# Minibinder mutations against thermostable hemolysin

The target is thermostable hemolysin from Halomonadaceae, possibly a single domain of it.

Target sequence: MHEPRSPRFTTVARPPHVWREADIAERTTLEAFIADGYAREHGATLTHFQPRLFGLWRDEELLAALGLCNAGHASLFLERYLEAPIERRLAEVAGVPCIARHQVIEVGNLVTLRPGLLRPLIVMLIGTLIDEGMQWLTFTATTQVRNAFHRLGLEAWPLAEADPARLGQQRHAWGRYYTHAPQVMGGDLRRAWQLLGSGAPSQAIVTLPPARRTGMRSGGASASIAQARG

Starting binder: MDEERYSIIFDFAMDLDEIDPGDDEARERLAEEFKRGARALAARRGRPLEFTEEQERILRDVPDGDDAYVELFRAFRRQDQQ

In silico complex, binder last:
Amino acid sequence: MHEPRSPRFTTVARPPHVWREADIAERTTLEAFIADGYAREHGATLTHFQPRLFGLWRDEELLAALGLCNAGHASLFLERYLEAPIERRLAEVAGVPCIARHQVIEVGNLVTLRPGLLRPLIVMLIGTLIDEGMQWLTFTATTQVRNAFHRLGLEAWPLAEADPARLGQQRHAWGRYYTHAPQVMGGDLRRAWQLLGSGAPSQAIVTLPPARRTGMRSGGASASIAQARG
Amino acid sequence: MDEERYSIIFDFAMDLDEIDPGDDEARERLAEEFKRGARALAARRGRPLEFTEEQERILRDVPDGDDAYVELFRAFRRQDQQ
Repeated sequence: MHEPRSPRFTTVARPPHVWREADIAERTTLEAFIADGYAREHGATLTHFQPRLFGLWRDEELLAALGLCNAGHASLFLERYLEAPIERRLAEVAGVPCIARHQVIEVGNLVTLRPGLLRPLIVMLIGTLIDEGMQWLTFTATTQVRNAFHRLGLEAWPLAEADPARLGQQRHAWGRYYTHAPQVMGGDLRRAWQLLGSGAPSQAIVTLPPARRTGMRSGGASASIAQARG
Repeated sequence: MDEERYSIIFDFAMDLDEIDPGDDEARERLAEEFKRGARALAARRGRPLEFTEEQERILRDVPDGDDAYVELFRAFRRQDQQ
């Protein structure tokens, strides 16, 4: 008989949560988890996954996953929705002279088992990306993801509508995903890291209605009239 | 940023959501486990760690793991800046 631990004041051993990039052996497991989540949530039958997949585990249970693609290494999935390469569109909206592709990273394939994992997952992701030396984050955001950014006090700018017509035949694999008018978003990771550390509520983050087609932010950012003279 | 610090805060926050509401003993054990991990991390860096009143309040009182994660993360960031 295996006896329980001594009744002393010894610490309770709890298995840790582990956040890690999947290796070759784990990748199929994460792809299946992501595909199942998108099937449940959107009726999607995904066949394409980001080149780097990360999982949040406890013991042998996968609790969340997401995927990353560095724009310096490949074309980004979300560039399908854009009129210009990501670094040009992002530089325009951020109001900076230029952005190097290797400093831009796309997040996609995000699935969590519970909504309560989303905000902590975003914080862990941003920290990971800062540690990797990334400067710009881009992603296609559902309402749930956008709300999580807002509740964290983070800034993200709309870059484009995620128009399913841009996918051609592939759009049919996404089920109901586009019924909520997802948007391509971009953000400054160093600014996000600063905001996560300040403790103060950020400015009003949802500056545009979800249906807006401007590509510019309203309010105090570089979306001023001067930049609009196109 | 320090990935071990994220992990320690994350463990507390996720485990907090798994204990029964009102189980004060389980919560106290989670808080002590967190503090032990955080002190061990600080000791490896050669810096003694004293927990602020804000950090102690969060560990004791914030009921939701999602909120506890964010508040602890920010409280440690503020402490590091001062």

The structures and binding outcomes here are predictions, with no experimental measurements behind them.

## Candidate 1: p.Phe10Tyr

The starting binder is the first template, the best design so far. Its Phe10, in helix 1, rests against target His17, Leu56, Pro120 and Met124. Does p.Phe10Tyr help or harm predicted binding?

Result: It harms it, so the template stays. Tyr10 keeps the same partners in a shifted pose, but its hydroxyl probably suits this largely nonpolar patch poorly.

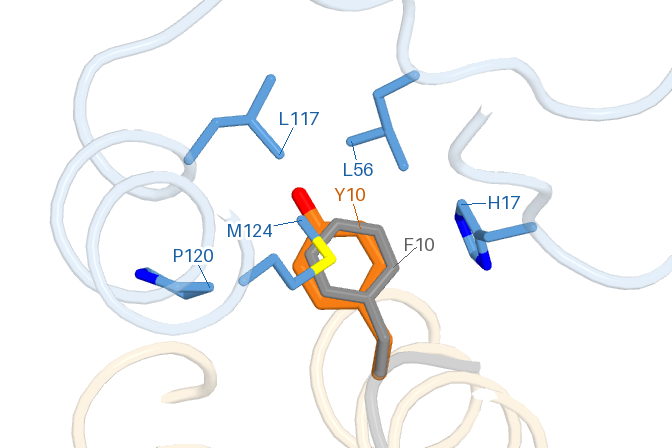
Binder p.Phe10Tyr, old side chain gray and new orange, with target His17, Leu56, Pro120 and Met124 in blue. Each close-up shows one of several predicted models, with close polar atoms joined by dashes; the text follows the consensus of the predictions, so the two can differ.

## Candidate 2: p.Arg77Gln

Binder Arg77, in helix 4, touches target Trp193 and Gly197 and hydrogen-bonds to the Trp193 backbone. Would you estimate that p.Arg77Gln strengthens, weakens or preserves binding?

Result: Preserves it, by this prediction, and the template stays. Gln77 touches only Gly197, suggesting that the hydrogen bond is dispensable.

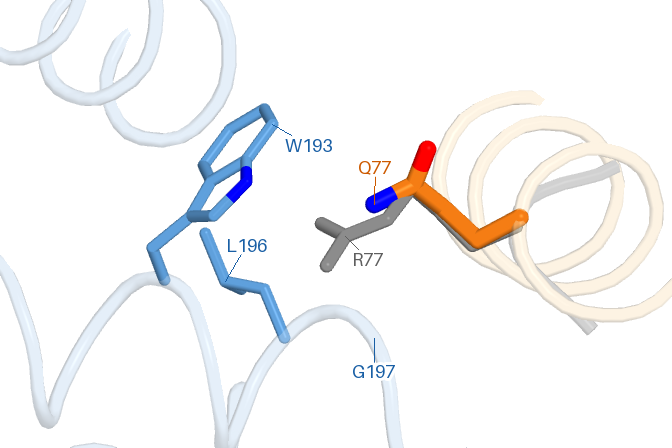
Binder p.Arg77Gln with target Trp193, Leu196 and Gly197.

## Candidate 3: p.Tyr69Phe

Binder Tyr69, in helix 4, lies against target Pro120 and Val123. Is predicted binding enhanced by p.Tyr69Phe?

Result: Yes, enhanced, and Phe69 enters the template. The ring keeps both partners, and this nonpolar surface may prefer it without a hydroxyl. As the pose shifts, binder Ser7 gains a hydrogen bond to the target His17 backbone, while binder Met1 leaves target Trp193.

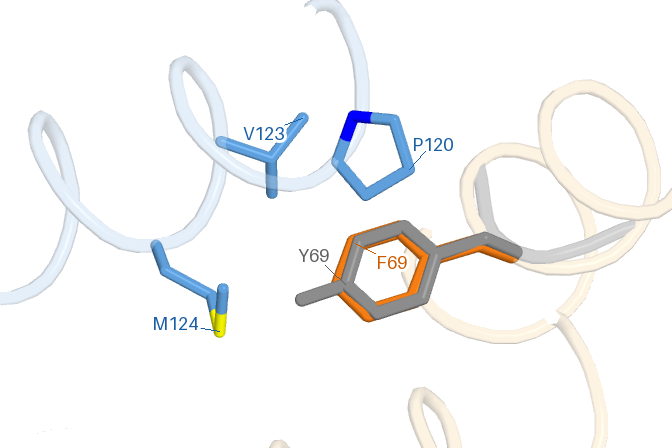
Binder p.Tyr69Phe, the old binder overlaid on the new pose, with target Pro120, Val123 and Met124.

## Candidate 4: p.Phe10Leu

Binder Phe10 now contacts target His17, Leu56, Leu117, Pro120 and Met124. Does p.Phe10Leu help or harm modelled binding?

Result: It helps, and Leu10 joins Phe69 in the template. Leucine retains only His17, Leu56 and Met124. A smaller, more flexible hydrophobic side chain may let the helix settle more comfortably.

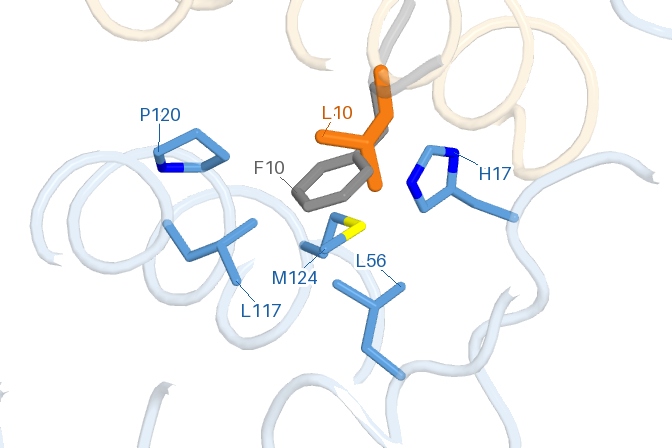
Binder p.Phe10Leu with target His17, Leu56, Leu117, Pro120 and Met124.

## Candidate 5: p.Phe69Ser

Binder Phe69 covers target Pro120 and Val123. Is p.Phe69Ser likely to strengthen, weaken or preserve binding?

Result: It greatly weakens predicted binding, so Phe69 stays. Ser69 only grazes Pro120, probably leaving the hydrophobic patch poorly covered. Binder Tyr6 gains contacts nearby, but they do not compensate.

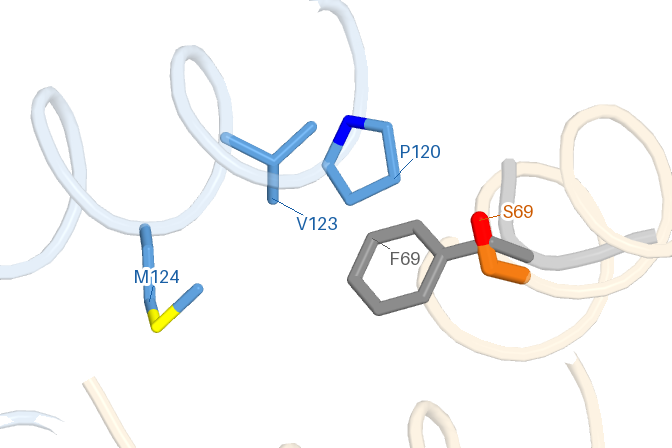
Binder p.Phe69Ser with target Pro120, Val123 and Met124.

## Candidate 6: p.Ala40Lys

Binder Ala40, in helix 2, has no persistent target contact. Does p.Ala40Lys enhance computed binding?

Result: No, it is essentially unaltered, and Ala40 stays. Lysine finds no lasting partner either, which may explain the tolerance.

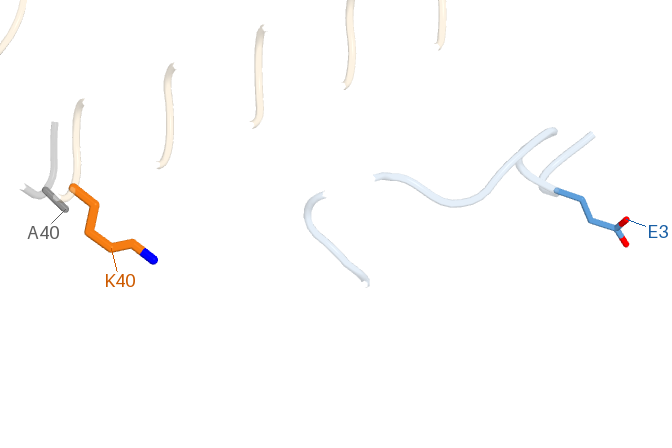
Binder p.Ala40Lys with target Glu3.

## Candidate 7: p.Arg77Ile

Binder Arg77 meets target Trp193 and Gly197, hydrogen-bonding to the former's backbone. Is p.Arg77Ile expected to help or harm binding?

Result: Neither, really, so Arg77 stays. Ile77 loses the hydrogen bond but lies against target Trp193, Leu196 and Gly197. Nonpolar packing may substitute, although contacts also rearrange elsewhere.

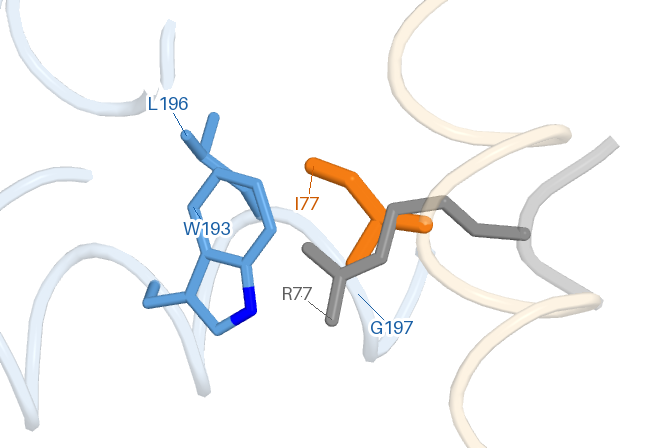
Binder p.Arg77Ile with target Trp193, Leu196 and Gly197.

## Candidate 8: p.Leu10Val

Binder Leu10 sits against target His17, Leu56 and Met124. What is your estimate: does p.Leu10Val strengthen, weaken or preserve binding?

Result: Weakens it sharply, by this prediction, and Leu10 stays. Val10 touches target His17 and Pro120 but seems too short to fill the site. In the shifted pose, binder Phe73 also loses target Val123, and binder Met1 loses target Gly127 and Asp131.

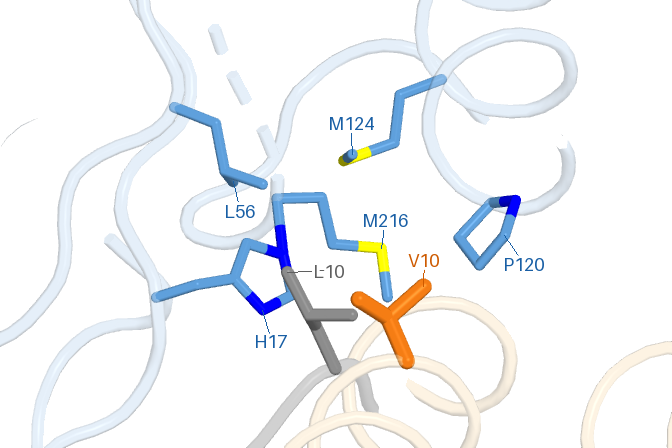
Binder p.Leu10Val with target His17, Leu56, Pro120 and Met124.

## Candidate 9: p.Glu33Val

Binder Glu33, in helix 2, touches target Arg8. Is predicted binding enhanced by p.Glu33Val?

Result: No, greatly diminished, so Glu33 stays. The binder cannot be placed reliably, leaving no contacts to interpret. Removing a charge near arginine, or introducing a poor helix former, might be responsible.

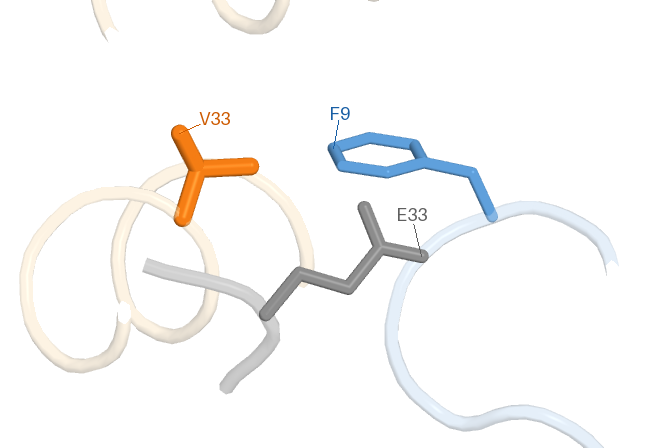
Binder p.Glu33Val, the old binder overlaid on the new pose, with target Phe9.

## Candidate 10: p.Asp66Leu

Binder Asp66, in helix 4, touches target Gly116 and Pro120 and forms a salt bridge with Arg119. Does p.Asp66Leu help or harm computed binding?

Result: It harms it severely, and Asp66 stays. Leu66 retains only Gly116, so losing touch with both Arg119 and Pro120 is a plausible cause.

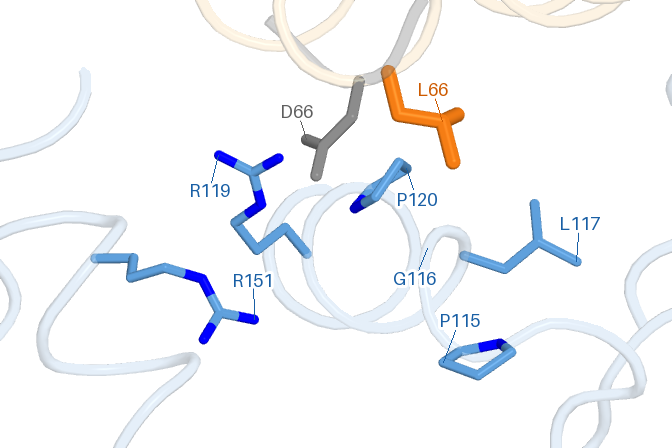
Binder p.Asp66Leu with target Gly116, Arg119 and Pro120.

## Candidate 11: p.Asp15Ser

Binder Asp15, in helix 1, forms salt bridges with target Arg14 and Arg58. Would you expect p.Asp15Ser to strengthen, weaken or preserve binding?

Result: Predicted binding is preserved, and the template stays. Ser15 merely brushes Arg58. The bridges may add little, as is common when water competes for charged groups.

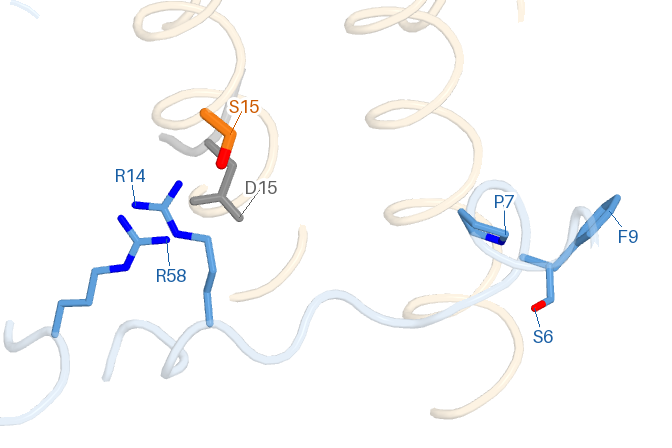
Binder p.Asp15Ser with target Arg14 and Arg58.

## Candidate 12: p.Asp66Ile

Binder Asp66 pairs with target Arg119 beside Gly116 and Pro120. Is modelled binding enhanced by p.Asp66Ile?

Result: No, essentially unaltered, so Asp66 stays. Unlike leucine, isoleucine keeps contact with all these residues. This suggests that packing can stand in for the salt bridge when the shape fits.

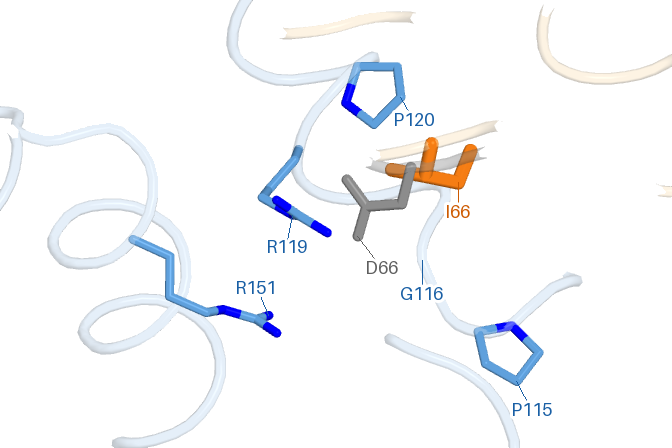
Binder p.Asp66Ile with target Gly116, Arg119 and Pro120.

## Candidate 13: p.Leu10His

Binder Leu10 nestles among target His17, Leu56 and Met124. Does p.Leu10His help or harm predicted binding?

Result: It harms it greatly, and Leu10 stays. No dependable pose emerges, so contacts cannot explain the loss. As with tyrosine, a polar ring may be unwelcome here.

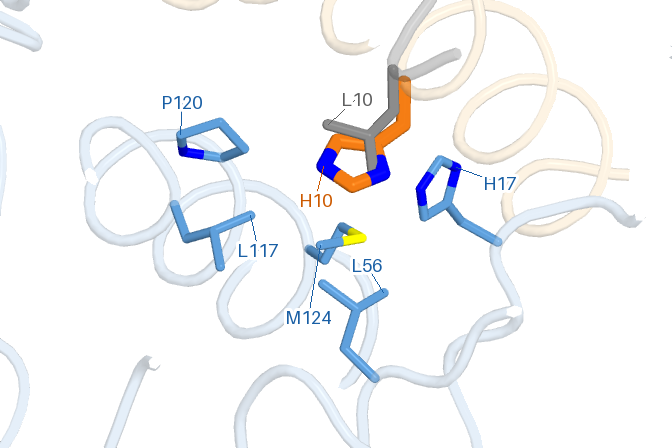
Binder p.Leu10His with target His17, Leu56 and Met124.

## Candidate 14: p.Ser7Glu

Binder Ser7, in helix 1, hydrogen-bonds to the target His17 backbone. By your estimate, does p.Ser7Glu strengthen, weaken or preserve binding?

Result: Preserves it, as modelled, and Ser7 stays. Glu7 touches target His17 and Val18 and reaches the Trp19 backbone, apparently trading one hydrogen bond for another.

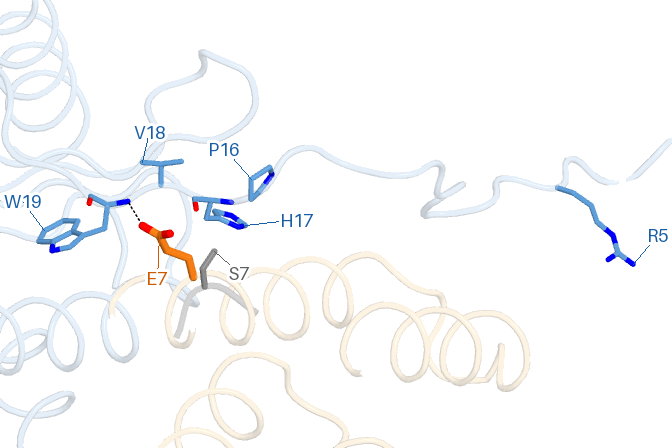
Binder p.Ser7Glu with target His17, Val18 and Trp19.

## Candidate 15: p.Ala40Asn

Binder Ala40 lacks a consistent partner on the target. Does p.Ala40Asn enhance predicted binding?

Result: No, it is about the same, and the template stays. Like lysine, asparagine makes no stable contact, suggesting that this position contributes little.

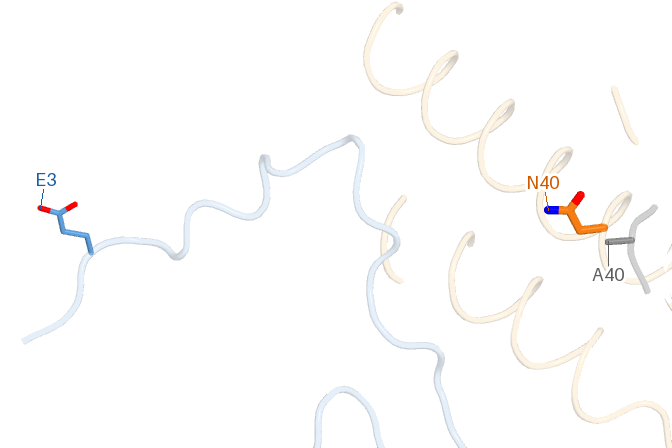
Binder p.Ala40Asn with target Glu3.

## Candidate 16: p.Arg44Met

Binder Arg44, in helix 2, makes no sustained target contact. Is p.Arg44Met predicted to help or harm binding?

Result: It harms it badly, so Arg44 stays. The pose shifts, but Met44 has no regular partner either, and the contacts do not explain the drop.

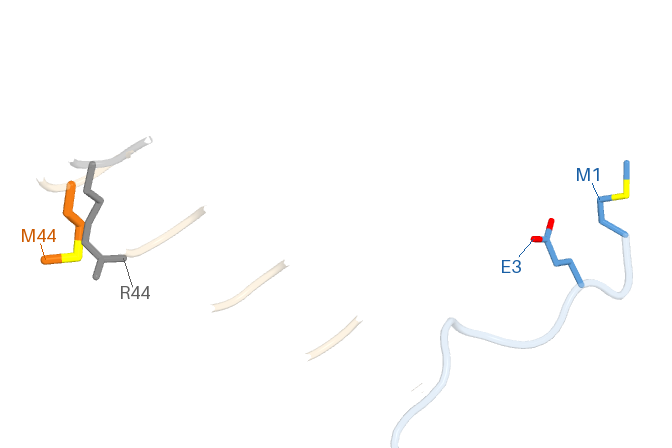
Binder p.Arg44Met with target Met1 and Glu3.

## Candidate 17: p.Arg74Lys

Binder Arg74, in helix 4, hydrogen-bonds to the backbones of target Leu152 and Leu196 and touches Leu196 and Gly199. Would you estimate that p.Arg74Lys strengthens, weakens or preserves binding?

Result: Strengthens it greatly, by this prediction, and Lys74 enters the template. It keeps the Leu152 hydrogen bond and Leu196 packing. Binder Tyr6 gains target Pro120 and Met124, while binder Leu10 leaves target Leu56 and Met124. The smaller charged group may permit a better overall fit.

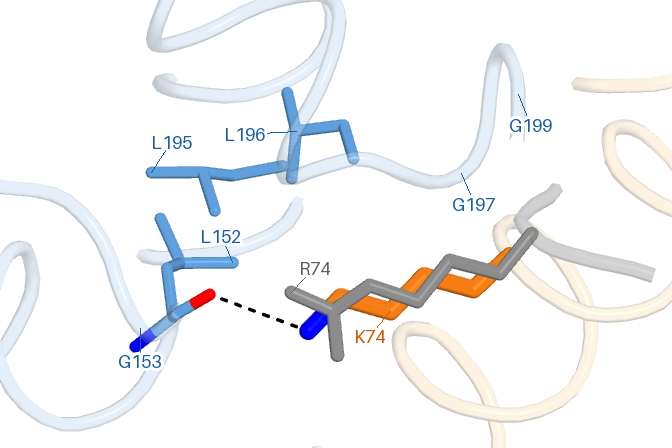
Binder p.Arg74Lys with target Leu152, Leu196 and Gly199.

## The design with p.Phe10Leu, p.Tyr69Phe and p.Arg74Lys

Candidate 17 carries these three mutations and ranks best overall, with a confidently modelled interface and far better predicted binding than the start.

Final binder: MDEERYSIILDFAMDLDEIDPGDDEARERLAEEFKRGARALAARRGRPLEFTEEQERILRDVPDGDDAFVELFKAFRRQDQQ

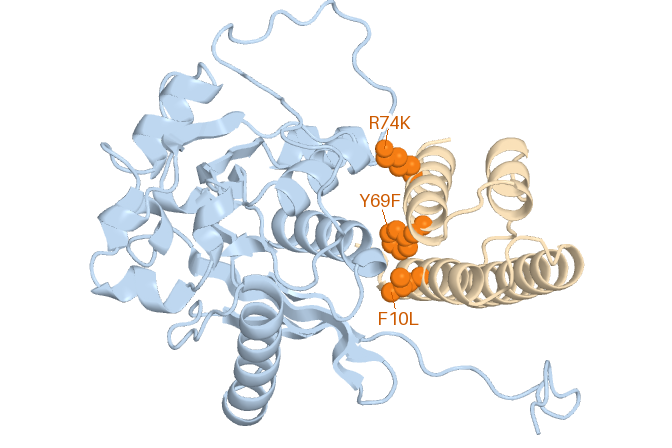
The final complex, target pale blue and binder pale orange, with side chains that differ from the start as orange spheres.

## What this target wants

The predictions favor an interface carried by binder helices 1 and 4, with well-fitted hydrophobic side chains around target Pro120. Leucine does best at binder position 10, ahead of phenylalanine, and ends up against target His17, Leu117 and Pro120. Position 69 favors phenylalanine over tyrosine against target Pro120 and Val123. Position 74 favors lysine over arginine, bonding to the target Leu152 backbone.

Acidic binder residues 11, 15, 18, 66 and 67 meet target arginines, although serine serves at 15 and isoleucine at 66. Positions 7, 40 and 77 tolerate the substitutions tried.

The predictions argue against tyrosine, valine or histidine at binder position 10, serine at 69 and leucine at 66. They also favor keeping binder Glu33 and Arg44, whose replacements are costly even though both lie outside the main interface.